Researcher: The target is arsenate reductase (glutaredoxin): MKKIYHLGSCSTCKRILKELEPLDGVALQEIKTEPITADQLEAMKNRAGSYENLFSRRAMLFRQKELHKKKLTENDYKNLILEHYTFLKRPVILLEDKIFIGNSKKVVNAAKGILHS

The starting antibody Fv, numbered sequentially along each chain, is: VH: EVQLVQSGAEVKKPGASVKVSCKASGYTLTDLQTHWVRQAPGQGLEWIGGIDPYFGYTKYRQKFQGRVTMTADTSTSTVYMELSSLRSEDTAVYYCARYGYIYEGGGEHGAIDVWGQGTLVTVSS VL: DVQVTQSPSSLSASVGDRVTITCRSSQSLYDSVVGNLLSWYLHKPGKAPQLLIYEASYRASGVPDRFSGSGSGTDFTLTISSLQPEDFATYYCMQLGYYPLTFGQGTKVEIK

Computed backbone of the complex, before any changes:
Amino acid sequence: MKKIYHLGSCSTCKRILKELEPLDGVALQEIKTEPITADQLEAMKNRAGSYENLFSRRAMLFRQKELHKKKLTENDYKNLILEHYTFLKRPVILLEDKIFIGNSKKVVNAAKGILHS
Amino acid sequence: EVQLVQSGAEVKKPGASVKVSCKASGYTLTDLQTHWVRQAPGQGLEWIGGIDPYFGYTKYRQKFQGRVTMTADTSTSTVYMELSSLRSEDTAVYYCARYGYIYEGGGEHGAIDVWGQGTLVTVSS
Amino acid sequence: DVQVTQSPSSLSASVGDRVTITCRSSQSLYDSVVGNLLSWYLHKPGKAPQLLIYEASYRASGVPDRFSGSGSGTDFTLTISSLQPEDFATYYCMQLGYYPLTFGQGTKVEIK
């Protein structure tokens, strides 16, 4: 399976998608208009090792909900991501059994190398 | 070009309500939170509250709780702030501003970055 | 509520002077993921506030490099290295670490 979860309003996501072209055979899911499912998130977590590894603390809702003052469990991270798409780190790139999360050059270059090998 | 354009000045009597509009252009309204800040004559800046128009969340400063309502109309890309039971101390310039994401040095940052031109509301007997 | 207190409340300076404004927060604004959640604004009468500095030290787009921000945790500084005629204004810090969002009381910079 080759799939990218992204956000259309995120300029970093747009740049990364452009950098990864050609995307023939890669499914794209825009997570604002097509919300991720529990099964999709579980597939990400099984590759990432934890829901915490998928969770973004940079979302403004993190502070608005005062989550920075709490010790969150794995179940908390799962439920927050499913409830509010802004808590999912982005992009999330699935290439068979591998996952690439976020926008670092190292991560994107690794995903690009695997995608076009 | 990103812009926030506000409705014109208003004169109100004590006890009335005012509804100020803030029209967004150059971005999708539901992508970002909109915040409201005021400045009374001779005073500093005071945060009133904010709205997340996608998730439908509002947060108001406690002193305005019960008197302020923020709403969004996505079809017109417009946020509204309504302040009721007006008093003379509500005389101020009211600003809308967006919480924007700034992408710098490979990182994602956030700030209240773009402001409307302001709307003078005068409450006089 | 988190209080942010500016010092001084006003100052007079000449063109070319180095100006320093401080902002002290009643709680730490540092976050290990996002950094220091403090912004600086310039505000002139009849104009909208203008973002100068975000996350304590990042200069906003189009802001001249004579403006710089520093500090971490509870103590923050805005510096204007060489004051220009257009810089006379009121300056505000604002914290974004805690709701409600709060501004300092302002620092009015007047030309001598």

Modeller: All structures and outcomes here are computed predictions, untested by experiment.

Researcher: Heavy F55, in CDR-H2, rests against target L61, H84, Y85 and T86. What would you expect from heavy F55S?

Modeller: Expect weaker binding, likely. No reliable pose emerges, but serine probably gives up the ring's packing, with nothing in this variant to compensate.

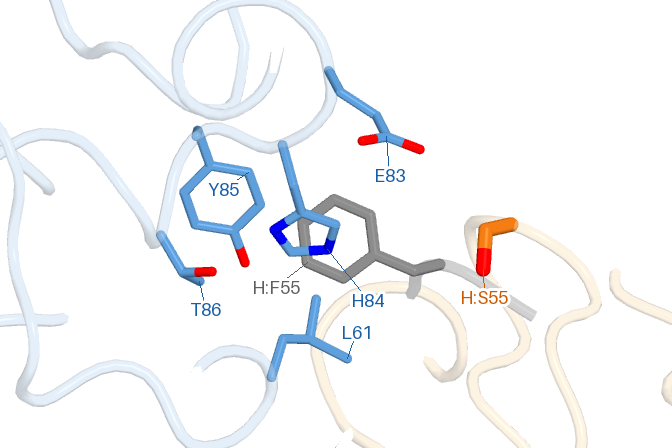
Heavy F55S near target L61, H84, Y85 and T86, with the old side chain gray, the new orange and target residues blue. In every panel, a dashed line is a polar contact in that particular model; only those that persist from model to model count as bonds in the text.

Researcher: Heavy H109, in CDR-H3, grazes target R58. Does the binder attach better after H109Y?

Modeller: No, it is predicted to attach far less well, and its placement is uncertain. So slight an original contact doesn't explain the drop.

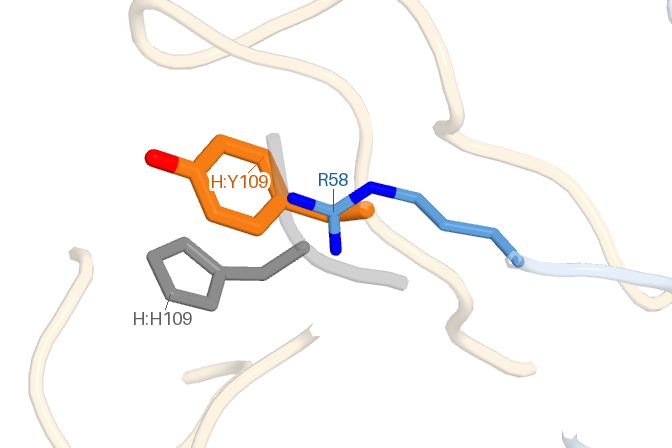
Heavy H109Y beside target R58.

Researcher: Heavy T30 hydrogen-bonds to target K32, while heavy Y54 bonds to that residue's backbone and lies against target K32 and Y85. Does heavy T30S+Y54F hurt binding?

Modeller: Yes, predicted binding suffers badly, with no dependable pose. Losing the tyrosine hydroxyl may cost a hydrogen bond, but the two replacements can't be judged separately.

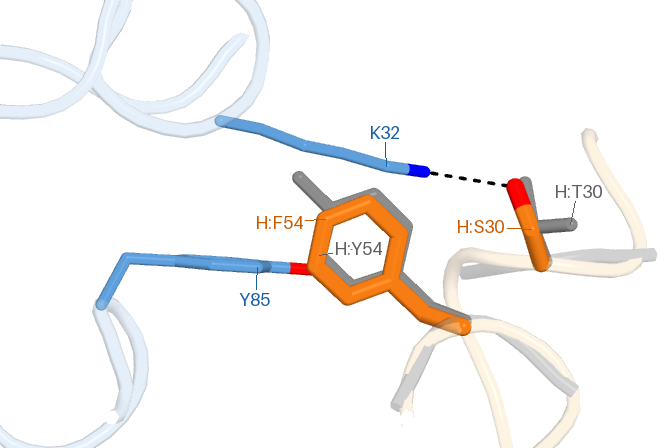
Heavy T30S+Y54F with target K32 and Y85.

Researcher: Heavy Y57, in CDR-H2, leans on target L61 and K65. What should I expect from Y57R?

Modeller: Expect weaker binding. The geometry is unresolved, though a positive charge plausibly suits a leucine and a lysine less well than an aromatic ring does.

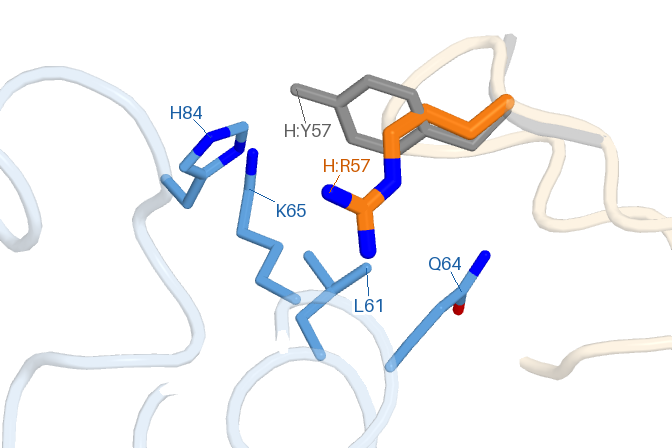
Heavy Y57R laid onto the baseline pose, near target L61, Q64, K65 and H84.

Researcher: Light L96, in CDR-L3, just reaches target R63. Does L96F improve attachment?

Modeller: No, modelled attachment is much poorer, with no settled pose. The ring may be too bulky here, but the contacts don't establish that.

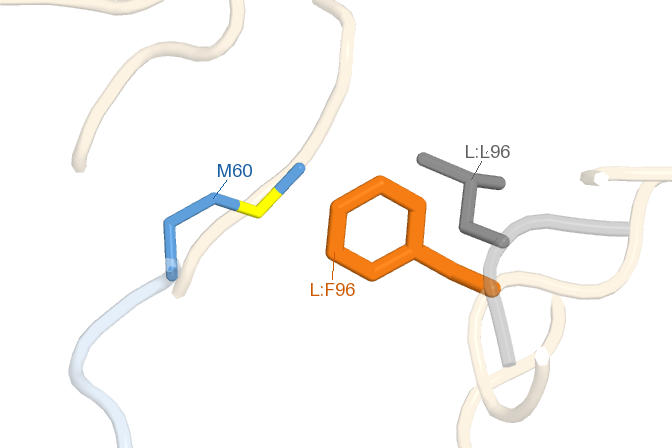
Light L96F near target M60.

Researcher: Heavy G110, in CDR-H3, has no consistent target contact. Before I order G110L, does it hurt binding?

Modeller: No, it is predicted to help greatly, and it joins the baseline. The leucine brushes target R58 and M60. Heavy Y101 gains hydrogen bonds to the backbones of both, and heavy K59 to the backbone of target Q64, while heavy Y103 leaves target T12. With so little direct contact, leucine may work by steadying a loop that glycine leaves flexible.

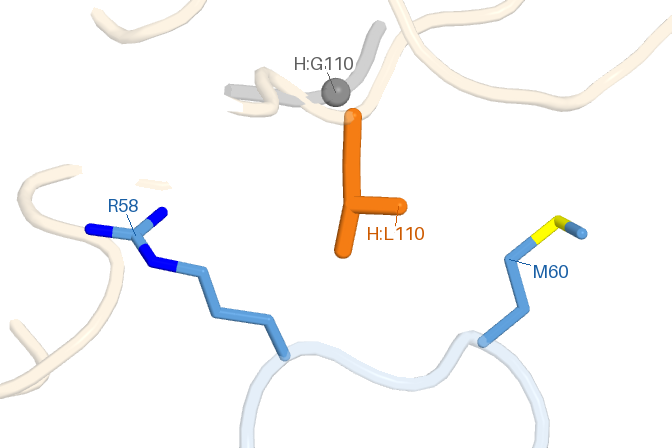
Heavy G110L with target R58 and M60.

Researcher: Heavy Q33 touches target M60 and hydrogen-bonds to target Q64. Heavy E108 forms a salt bridge with target R90 and bonds through its own backbone to target R58. What would heavy Q33D+E108W do?

Modeller: Expect much weaker binding, with no trustworthy pose. Shortening the glutamine and trading an acid for a bulky ring could each disrupt polar contacts; this pair doesn't apportion the blame.

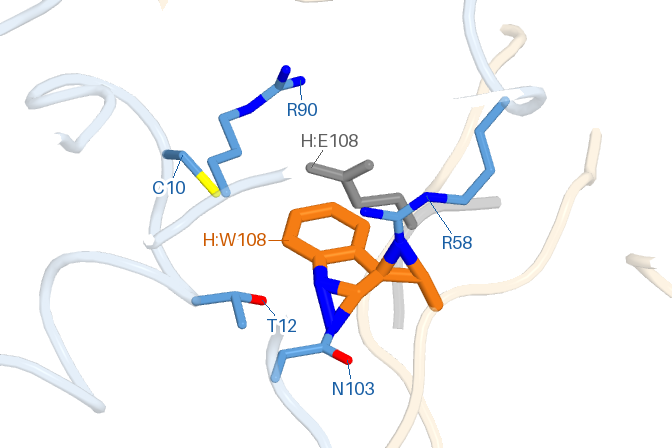
Heavy E108W among target C10, T12, R58, R90 and N103.

Researcher: Light G97, in CDR-L3, hydrogen-bonds through its backbone to target R63. Is attachment better with G97L?

Modeller: Yes, predicted attachment improves, so the baseline takes this too. Leucine keeps that bond and adds packing against target R63, the likely benefit, since arginine has a long hydrocarbon stem. Heavy L110 settles against target M60 as heavy Y101 loses its contacts there, and heavy G106 loses a bond to target N103.

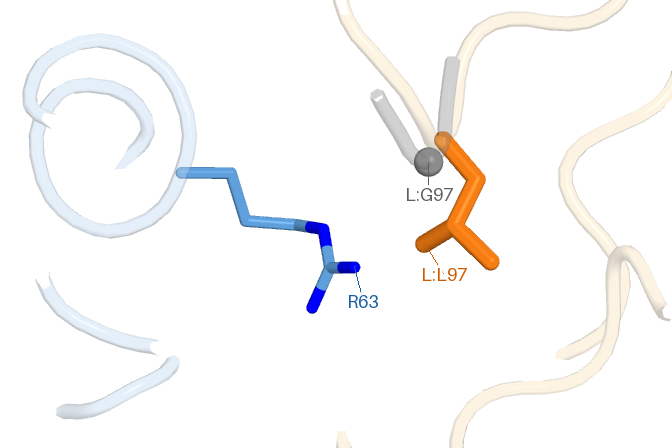
Light G97L beside target R63.

Researcher: Heavy E108 now hydrogen-bonds to the backbones of target S11 and T12, retaining its bond to target R58. Does E108L hurt?

Modeller: Yes, computed binding suffers severely, and no clear pose remains. Leucine's side chain can't accept hydrogen bonds, and this arginine-flanked spot probably prefers an acid, consistent with the tryptophan variant.

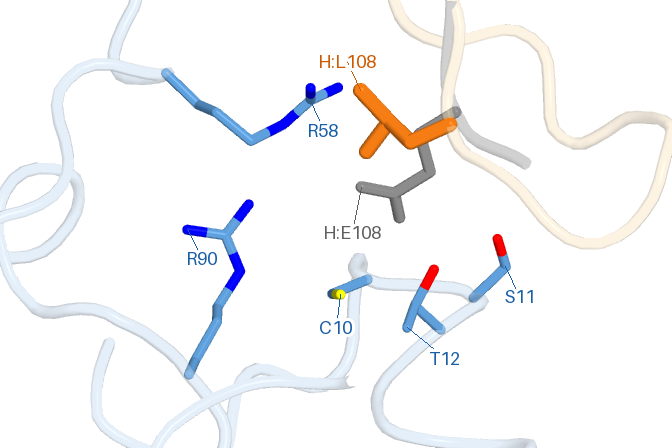
Heavy E108L laid onto the baseline pose, near target S11, T12, R58 and R90.

Researcher: Heavy T30 bonds to target K32, and heavy Y103 sits against target S11. What do you expect of heavy T30P+Y103A?

Modeller: Expect weaker binding, probably. Proline only skims target K32 and Y85, and alanine hardly reaches target S11. Heavy D31 also loses its packing against target S9, and heavy Y54 its bond to the target K32 backbone. Loosening around that lysine may matter, though neither replacement is isolated.

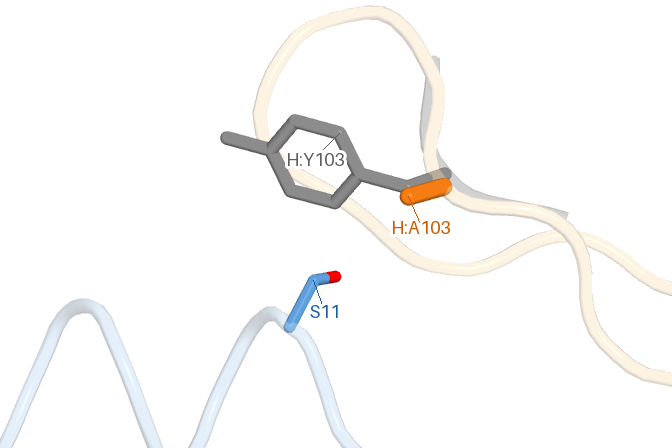
Heavy Y103A beside target S11.

Researcher: Heavy Y57 now contacts target L61, Q64 and K65, bonding to the backbone of target Q64. Heavy Y101 lies along target R58 and bonds to its backbone. Does heavy Y57R+Y101R attach better?

Modeller: No, it is modelled to attach far less well, in a shifted pose. Heavy R57 touches target Q64 and bonds to the target R63 backbone, while heavy R101 lands near target R63 and R90. Heavy T30 loses its bond to target K32, and heavy Q33 its packing against target M60. Charge repulsion may contribute, but heavy Y57R is also unfavorable alone.

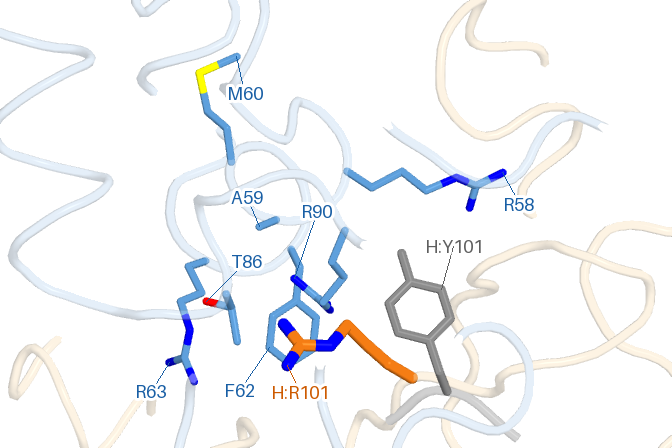
Heavy Y101R among target R58, M60, R63 and R90.

Researcher: Heavy Y103, in CDR-H3, rests on target S11. Does Y103T harm binding?

Modeller: No, it's predicted to be essentially neutral, and the baseline keeps tyrosine. Threonine still touches target S11 and adds a hydrogen bond to it, perhaps offsetting the lost ring.

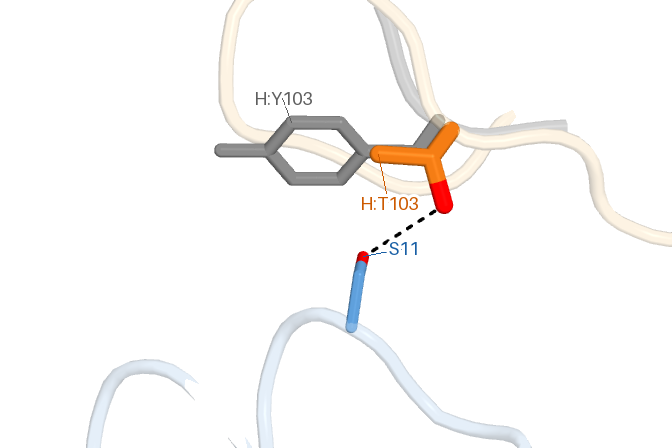
Heavy Y103T beside target S11.

Researcher: Heavy Q33, in CDR-H1, still meets target M60 and bonds to target Q64. What would you expect from Q33T?

Modeller: Expect far weaker binding. The pose is uncertain, but threonine, like aspartate, is probably too short to reproduce glutamine's contacts.

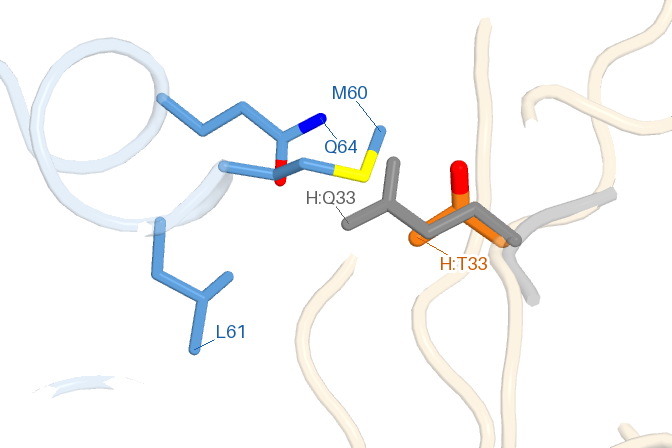
Heavy Q33T laid onto the baseline pose, near target M60, L61 and Q64.

Researcher: Heavy H35, in CDR-H1, makes marginal contact with target Q64. Does H35T attach better?

Modeller: No, predicted attachment is about as before, so the baseline stands. Threonine has no persistent target contact, and heavy Y101 regains packing against target M60. The histidine's contact seems dispensable.

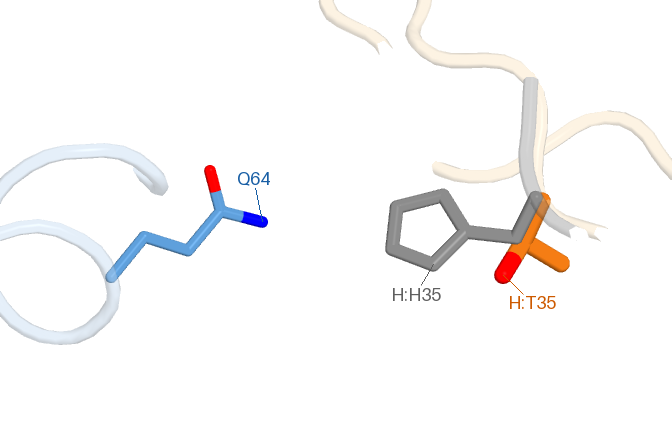
Heavy H35T near target Q64.

Researcher: Heavy F55 covers target L61, H84, Y85 and T86. Light V33, in CDR-L1, touches target R57 and R58, bonding to the latter through its own backbone. Does heavy F55S + light V33Y hurt?

Modeller: No, it helps predicted binding, and both enter the baseline. Light Y33 keeps the backbone bond and the packing against target R57, while heavy S55 only grazes target H84. Heavy D52 gains a hydrogen bond to that histidine, and heavy Y54 packs against it but loses its bond to target K32. Heavy E108 regains its salt bridge with target R90. These rearrangements may outweigh the lost phenylalanine. Since heavy F55S alone is unfavorable on an earlier baseline and light V33Y never appears alone, neither can take the credit.

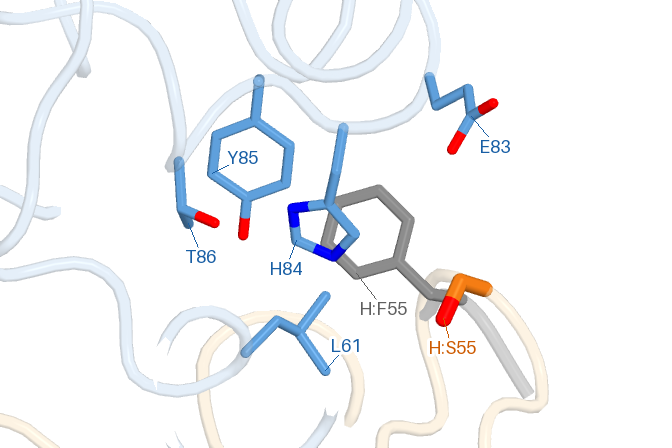
Heavy F55S near target L61, H84, Y85 and T86.

Researcher: Heavy L29, in CDR-H1, makes no lasting target contact. What should I expect from L29I?

Modeller: Expect roughly unchanged binding, so leucine stays. Isoleucine doesn't engage the target either, which probably explains the indifference.

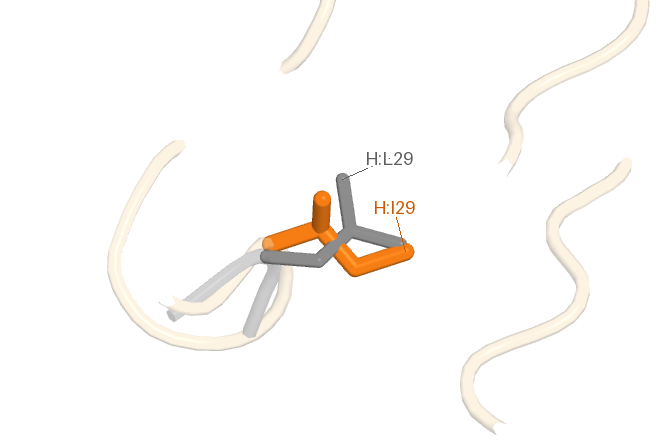
Heavy L29I, with no target residue close enough to draw.

Researcher: Which design is best overall?

Modeller: The one carrying heavy F55S+G110L and light V33Y+G97L. It is predicted to bind far better than the start, with a confidently modelled interface: VH: EVQLVQSGAEVKKPGASVKVSCKASGYTLTDLQTHWVRQAPGQGLEWIGGIDPYSGYTKYRQKFQGRVTMTADTSTSTVYMELSSLRSEDTAVYYCARYGYIYEGGGEHLAIDVWGQGTLVTVSS VL: DVQVTQSPSSLSASVGDRVTITCRSSQSLYDSYVGNLLSWYLHKPGKAPQLLIYEASYRASGVPDRFSGSGSGTDFTLTISSLQPEDFATYYCMQLLYYPLTFGQGTKVEIK

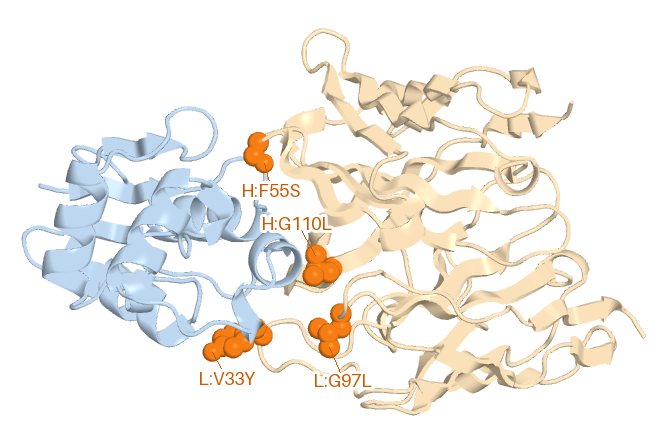
The whole final complex, target pale blue and binder pale orange, with side chains that differ from the start as orange spheres.

Researcher: What does this target want from a binder?

Modeller: The predictions favor a mix of packing and polar contacts along target R57 to E66. Leucine suits heavy 110, against target M60, and light 97, against target R63. Heavy 33 favors glutamine, reaching target Q64, and heavy 57 favors tyrosine over arginine. In the best design, acids meet the target's positive charges: heavy E108 pairs with target R58 and R90, light D31 with target R63, and heavy D31 with target K32, although only the glutamate is probed by replacement.

Heavy T30, Y54 and Y101 look worth keeping, on evidence from paired replacements only. Heavy S55 is favored only alongside light Y33, while heavy 29, 35 and 103 tolerate the single replacements described. The predictions argue against shortening heavy Q33, making heavy E108 hydrophobic, putting larger aromatic side chains at heavy 109 or light 96, and bringing arginines to this already positive surface.